# Mutating a nanobody against a DUF3791 protein

The nanobody covers a patch of helices and loops on a DUF3791 domain-containing protein from Prevotellaceae, where hydrophobic side chains lie beside charged ones and exposed backbone.

Target: MDKIRYINMCITQFGKAFGMPSDMSFNYLKEHKALDFIDECYAAEHLLSLDDAIHDMLIISRRNGGTI

Starting nanobody: QVQLQESGGGLVQAGGSLRLSCAASGNLDNVVLTGWYRQAPGKERELVAGINEEGGTLYADSVKGRFTISRDNAKNTVYLQMNSLKPEDTAVYYCAVIKWSTSSSSILETYWGQGTQVTVSS

Numbering is sequential along each chain. All structures and outcomes here are computed, and none has been measured in the laboratory.

Initially, the target's Phe18 meets the binder's Val32, Tyr37, Ile98 and Leu108. CDR2 lies against target Arg62, Thr67 and Ile68, while CDR3 reaches the helix carrying Asp51 and His55.

Each round mutates the template, the best design so far, which is replaced only when a variant outranks it.

## Round 1

What happens on changing valine 32 to phenylalanine and leucine 58 to alanine?

Prediction: The pair ranks far worse. Binder Val32 originally touches target Phe18, and binder Leu58 rests on target Thr67 and Ile68. The variant has no reliable pose, and either mutation could be responsible.

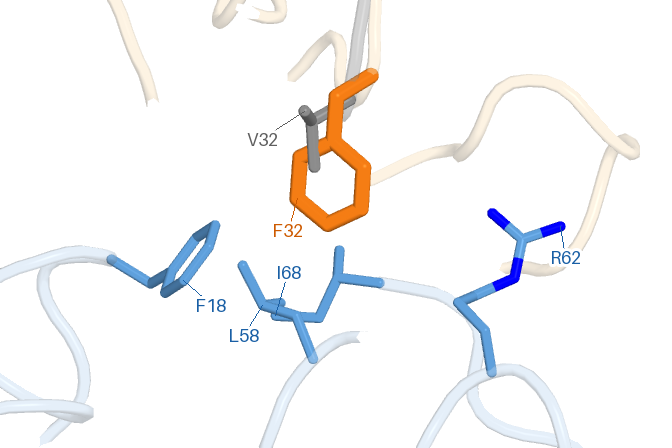
Valine 32 to phenylalanine near target Phe18 and Ile68, overlaid on the template's pose, with the old side chain gray, the new orange and target residues blue. Only one of the repeated predictions is pictured each time, with dashes for its possible hydrogen bonds; the text goes by what most predictions agree on, which may be fewer bonds.

## Round 2

How does asparagine 52 to lysine fare in CDR2?

Prediction: It is predicted to impair binding severely. Binder Asn52 hydrogen-bonds to the backbone of target Thr67. Lysine yields no dependable pose, perhaps because it is too long to reproduce that bond.

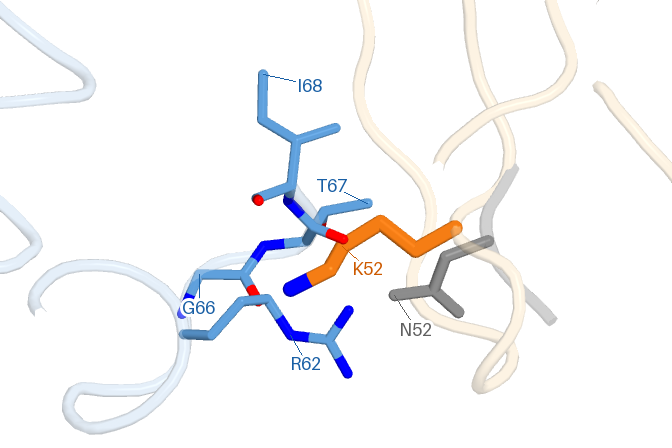
Asparagine 52 to lysine near target Arg62 and Thr67, overlaid on the template's pose.

## Round 3

What does tryptophan 100 to tyrosine do in CDR3?

Prediction: It ranks far better and becomes the template. Both rings lie against target His55 and Leu58, but binder Val32 now also reaches target Ile68, and binder Ile107 gains a backbone hydrogen bond to target Asp51. The smaller ring may let neighbouring residues settle closer.

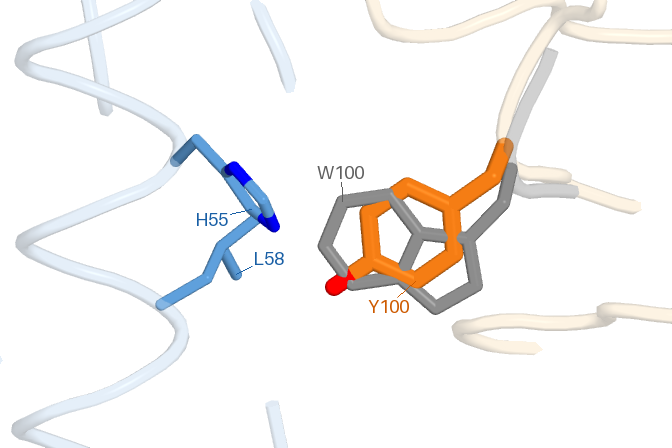
Tryptophan 100 to tyrosine beside target His55 and Leu58.

## Round 4

What follows from leucine 58 to valine?

Prediction: The design ranks far worse, with no trustworthy pose. Valine is still hydrophobic, but is shorter and branches nearer the backbone, so it may miss leucine's packing on target Thr67 and Ile68.

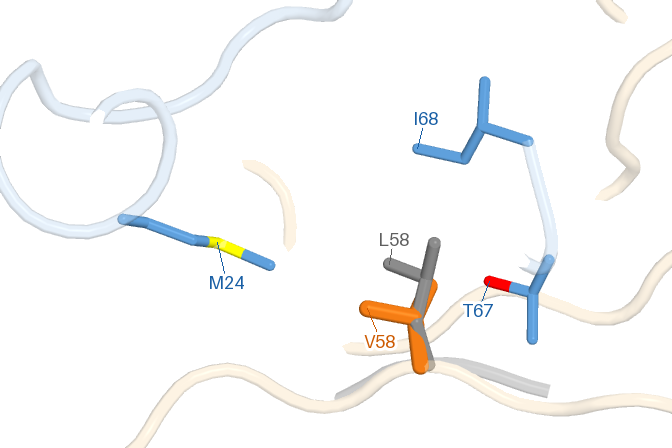
Leucine 58 to valine near target Thr67 and Ile68.

## Round 5

How do isoleucine 98 to lysine and leucine 108 to isoleucine fare together?

Prediction: They are predicted to impair binding greatly. Both original residues lean on target Phe18, and the variant's placement is uncertain. Adding charge or altering branching beside that ring could each be costly.

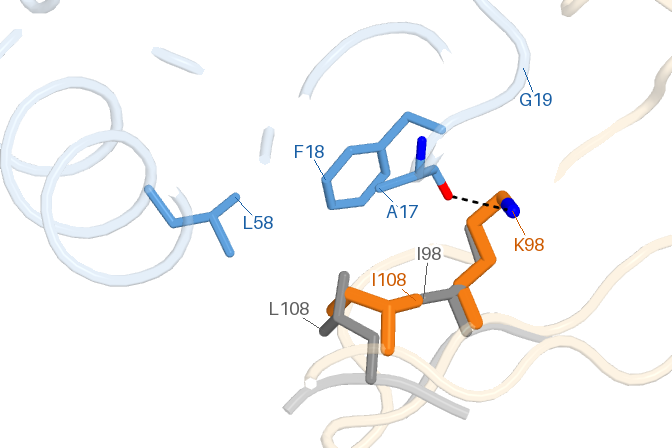
Isoleucine 98 to lysine and leucine 108 to isoleucine around target Phe18.

## Round 6

What about asparagine 52 to alanine with isoleucine 107 to asparagine?

Prediction: This combination ranks far worse. Binder Ala52 touches target Ile68 but loses the bond to Thr67, from which binder Thr57 and Leu58 also disengage. Binder Asn107 only grazes target Asp51, giving up isoleucine's backbone bond there and its packing on His55. New contacts from binder Ser106 to target Asp52 and His55 apparently cannot compensate.

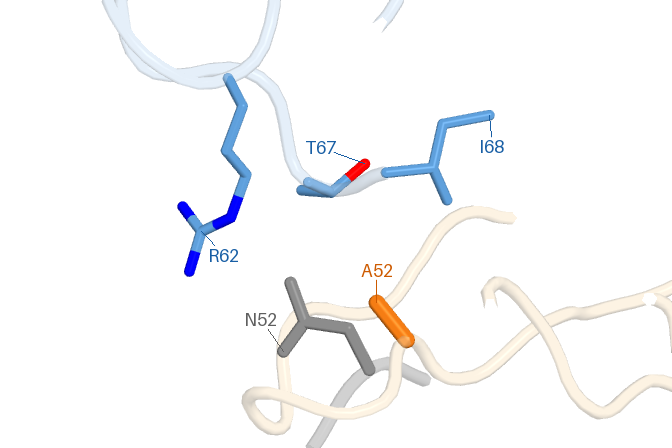
Asparagine 52 to alanine near target Thr67 and Ile68.

## Round 7

What is the effect of serine 106 to lysine?

Prediction: It ranks worse. Like serine, lysine only brushes target Asp51, forming no salt bridge despite their opposite charges. Binder Tyr37 gains contact with target Gly19, and the contacts leave the decline unexplained.

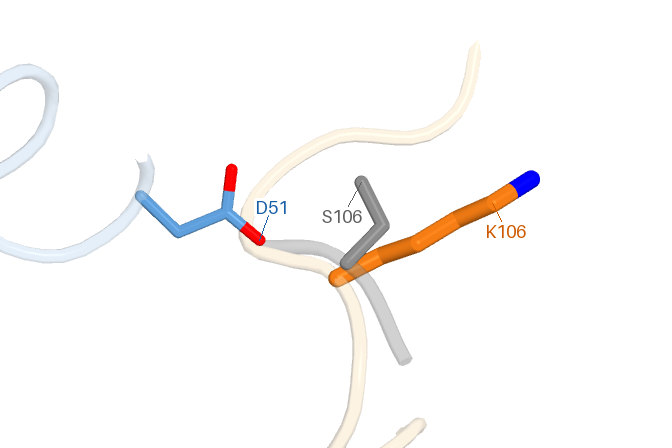
Serine 106 to lysine near target Asp51.

## Round 8

How does the design respond to leucine 108 to arginine?

Prediction: Modelled binding suffers badly, and no convincing pose emerges. Binder Leu108 sits against target Phe18, where a long, charged side chain probably fits poorly among hydrophobic neighbours.

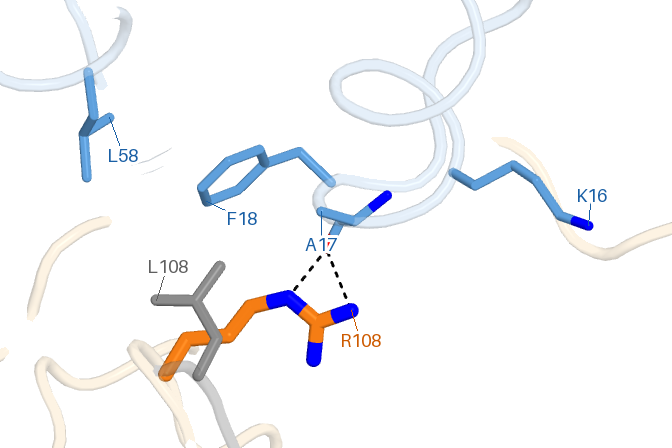
Leucine 108 to arginine near target Ala17 and Phe18.

## Round 9

What comes of tyrosine 100 to leucine?

Prediction: The mutation ranks far worse. Leucine keeps no lasting contact where tyrosine met target His55 and Leu58. Binder Val32 also leaves target Phe18 and Ile68, and binder Ile107 loses its bond to target Asp51. Hydrophobicity alone seems insufficient without a flat ring.

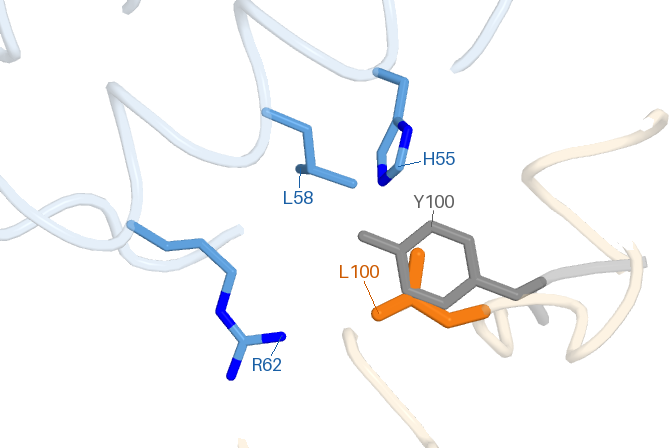
Tyrosine 100 to leucine near target His55 and Leu58.

## Round 10

How does leucine 58 to tyrosine compare?

Prediction: It ranks worse. The ring keeps target Ile68 and trades Thr67 for Met24 and Tyr28. Binder Val32 swaps its packing on target Phe18 and Ile68 for a backbone bond to Arg62, and binder Leu47 leaves target Met20. The extra bulk appears to shift the interface.

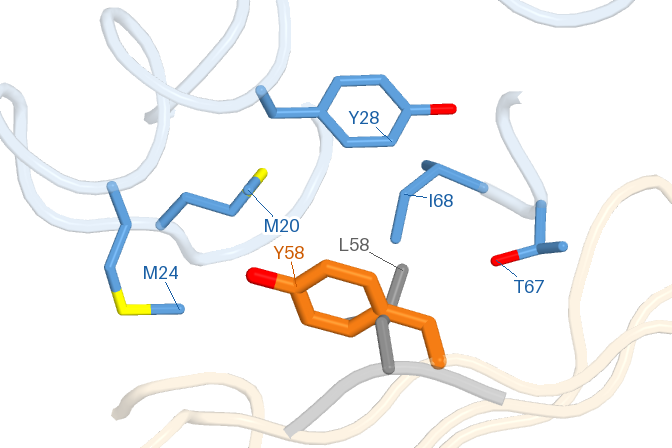
Leucine 58 to tyrosine among target Met24, Tyr28, Thr67 and Ile68.

## Round 11

What results from tyrosine 100 to aspartate plus leucine 108 to phenylalanine?

Prediction: Together they are predicted to impair binding sharply. Binder Asp100 hydrogen-bonds to target His55 but loses tyrosine's packing, while binder Phe108 extends from target Phe18 to Ile54, His55 and Leu58. Binder Val32 leaves target Phe18 and binder Ile107 loses its backbone bond, echoing round 9, though neither mutation is isolated.

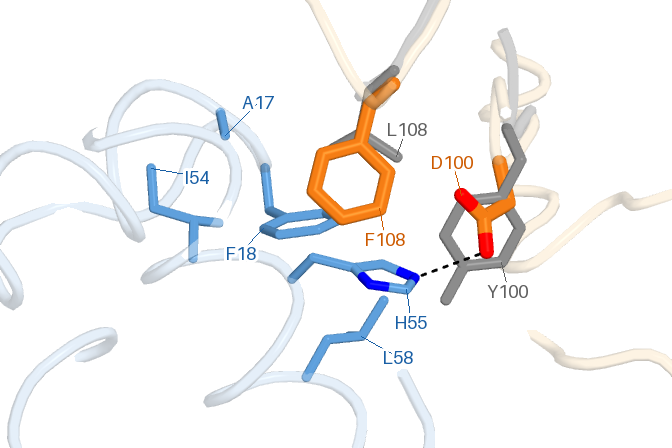
Tyrosine 100 to aspartate and leucine 108 to phenylalanine near target Phe18, His55 and Leu58.

## Round 12

Where does serine 106 to threonine with leucine 108 to glutamate rank?

Prediction: It ranks far worse and lacks a reliable pose. Binder Ser106 scarcely meets target Asp51, so replacing Leu108 with a charge beside target Phe18 is the likelier, though unproven, cause.

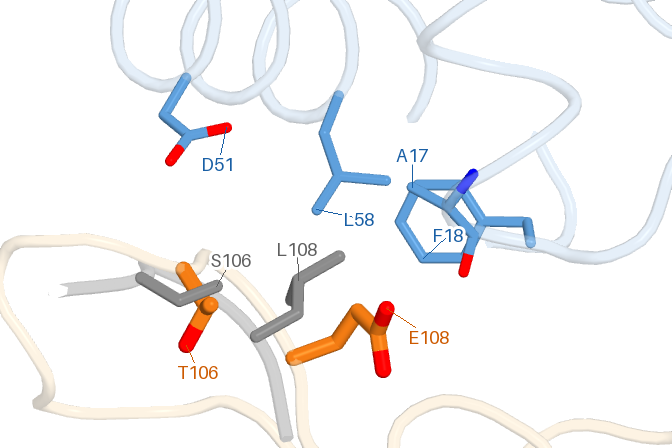
Serine 106 to threonine and leucine 108 to glutamate near target Asp51 and Phe18.

## Round 13

What happens with leucine 58 to aspartate?

Prediction: It is predicted to impair binding heavily, leaving the pose unresolved. A short, charged side chain probably cannot replace leucine's nonpolar packing on target Thr67 and Ile68.

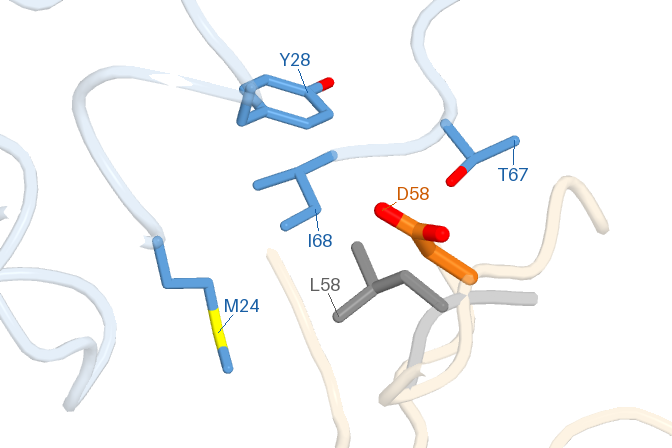
Leucine 58 to aspartate near target Thr67 and Ile68.

## Round 14

What does threonine 34 to isoleucine do in CDR1?

Prediction: It is predicted to improve binding and joins Tyr100 in the template. Neither side chain steadily touches the target, so contacts do not explain the gain. Better packing within the nanobody is one possibility.

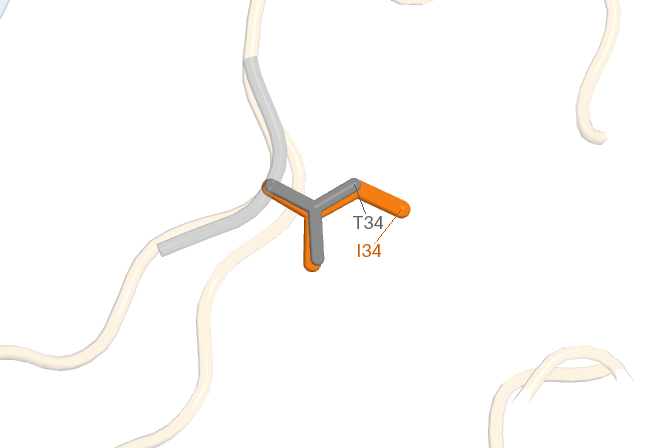
Threonine 34 to isoleucine, with no target residue close enough to draw.

## Round 15

How does valine 32 to leucine fare?

Prediction: The variant ranks far worse. Leucine keeps target Phe18 but exchanges Ile68 for target Leu58, and binder Tyr100 comes off target His55. The longer side chain may crowd this junction.

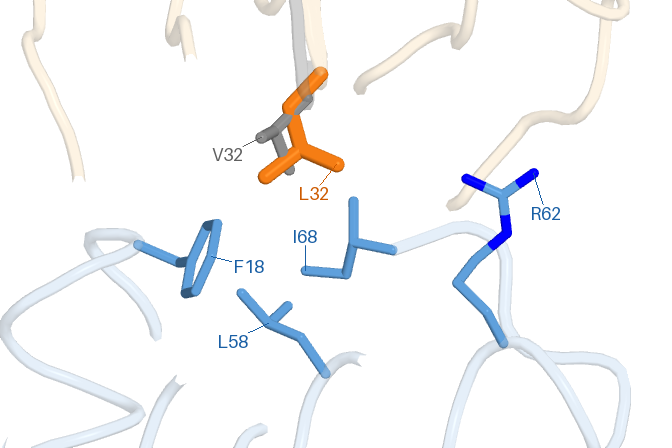
Valine 32 to leucine among target Phe18, Leu58 and Ile68.

## Round 16

What follows from leucine 58 to aspartate with serine 105 to glycine?

Prediction: The pair ranks far worse, without a credible pose. Binder Ser105 only skims target Asp51. Round 13 suggests that putting aspartate against target Thr67 and Ile68 is enough to explain the drop.

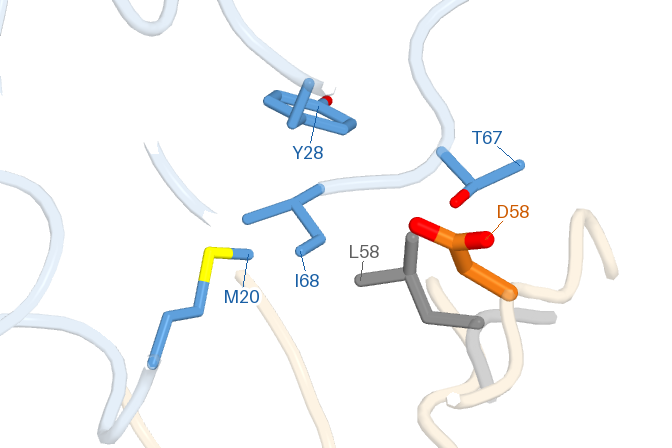
Leucine 58 to aspartate near target Tyr28, Thr67 and Ile68.

## Round 17

What about serine 101 to alanine with serine 106 to arginine?

Prediction: The pair ranks better, and both mutations are kept. Binder position 101 has no steady target contact before or after. Binder Arg106 packs on target Asp51 and His55 and hydrogen-bonds to His55, while binder Ile107 releases both. Binder Val32 also gains target Leu58. Arginine's broad, flat tip may suit this surface better than lysine's did, but alanine could contribute too.

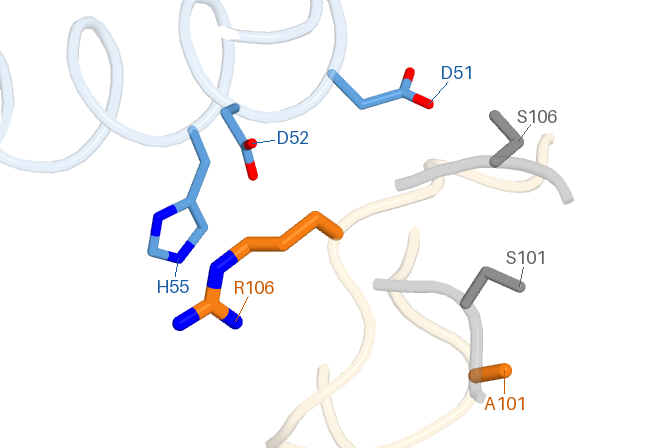
Serine 101 to alanine and serine 106 to arginine, with target Asp51, Asp52 and His55, and the earlier binder overlaid on the new pose.

## The resulting design

The best design carries Ile34, Tyr100, Ala101 and Arg106. It ranks far better than the start, with a confidently modelled interface.

Final nanobody: QVQLQESGGGLVQAGGSLRLSCAASGNLDNVVLIGWYRQAPGKERELVAGINEEGGTLYADSVKGRFTISRDNAKNTVYLQMNSLKPEDTAVYYCAVIKYATSSSRILETYWGQGTQVTVSS

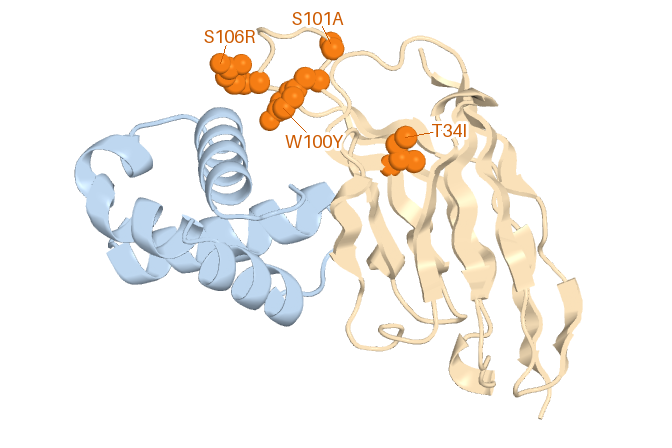
The final complex, with the target pale blue, the binder pale orange and mutated side chains as orange spheres.

## What this target wants

The predictions favor a close-fitting hydrophobic cluster around target Phe18, built from binder Val32, Ile98 and Leu108. Binder Tyr37 and Leu47 hydrogen-bond to the target's backbone there.

Against target Thr67 and Ile68, they favor leucine at binder position 58 and a short hydrogen-bonding asparagine at 52. Binder Thr57 adds a backbone bond, and binder Glu54 forms a salt bridge with target Arg62.

Against target His55 and Leu58, they favor an aromatic ring at binder position 100, with tyrosine ahead of tryptophan. Binder Arg106, tried only alongside Ala101, suits the edge at target Asp51 and His55, and binder Ile34 helps without steady contact.

The predictions argue against enlarging binder position 32, resizing or charging 58, removing the ring at 100, and placing lysine at 52 or 106 or a charge at 108.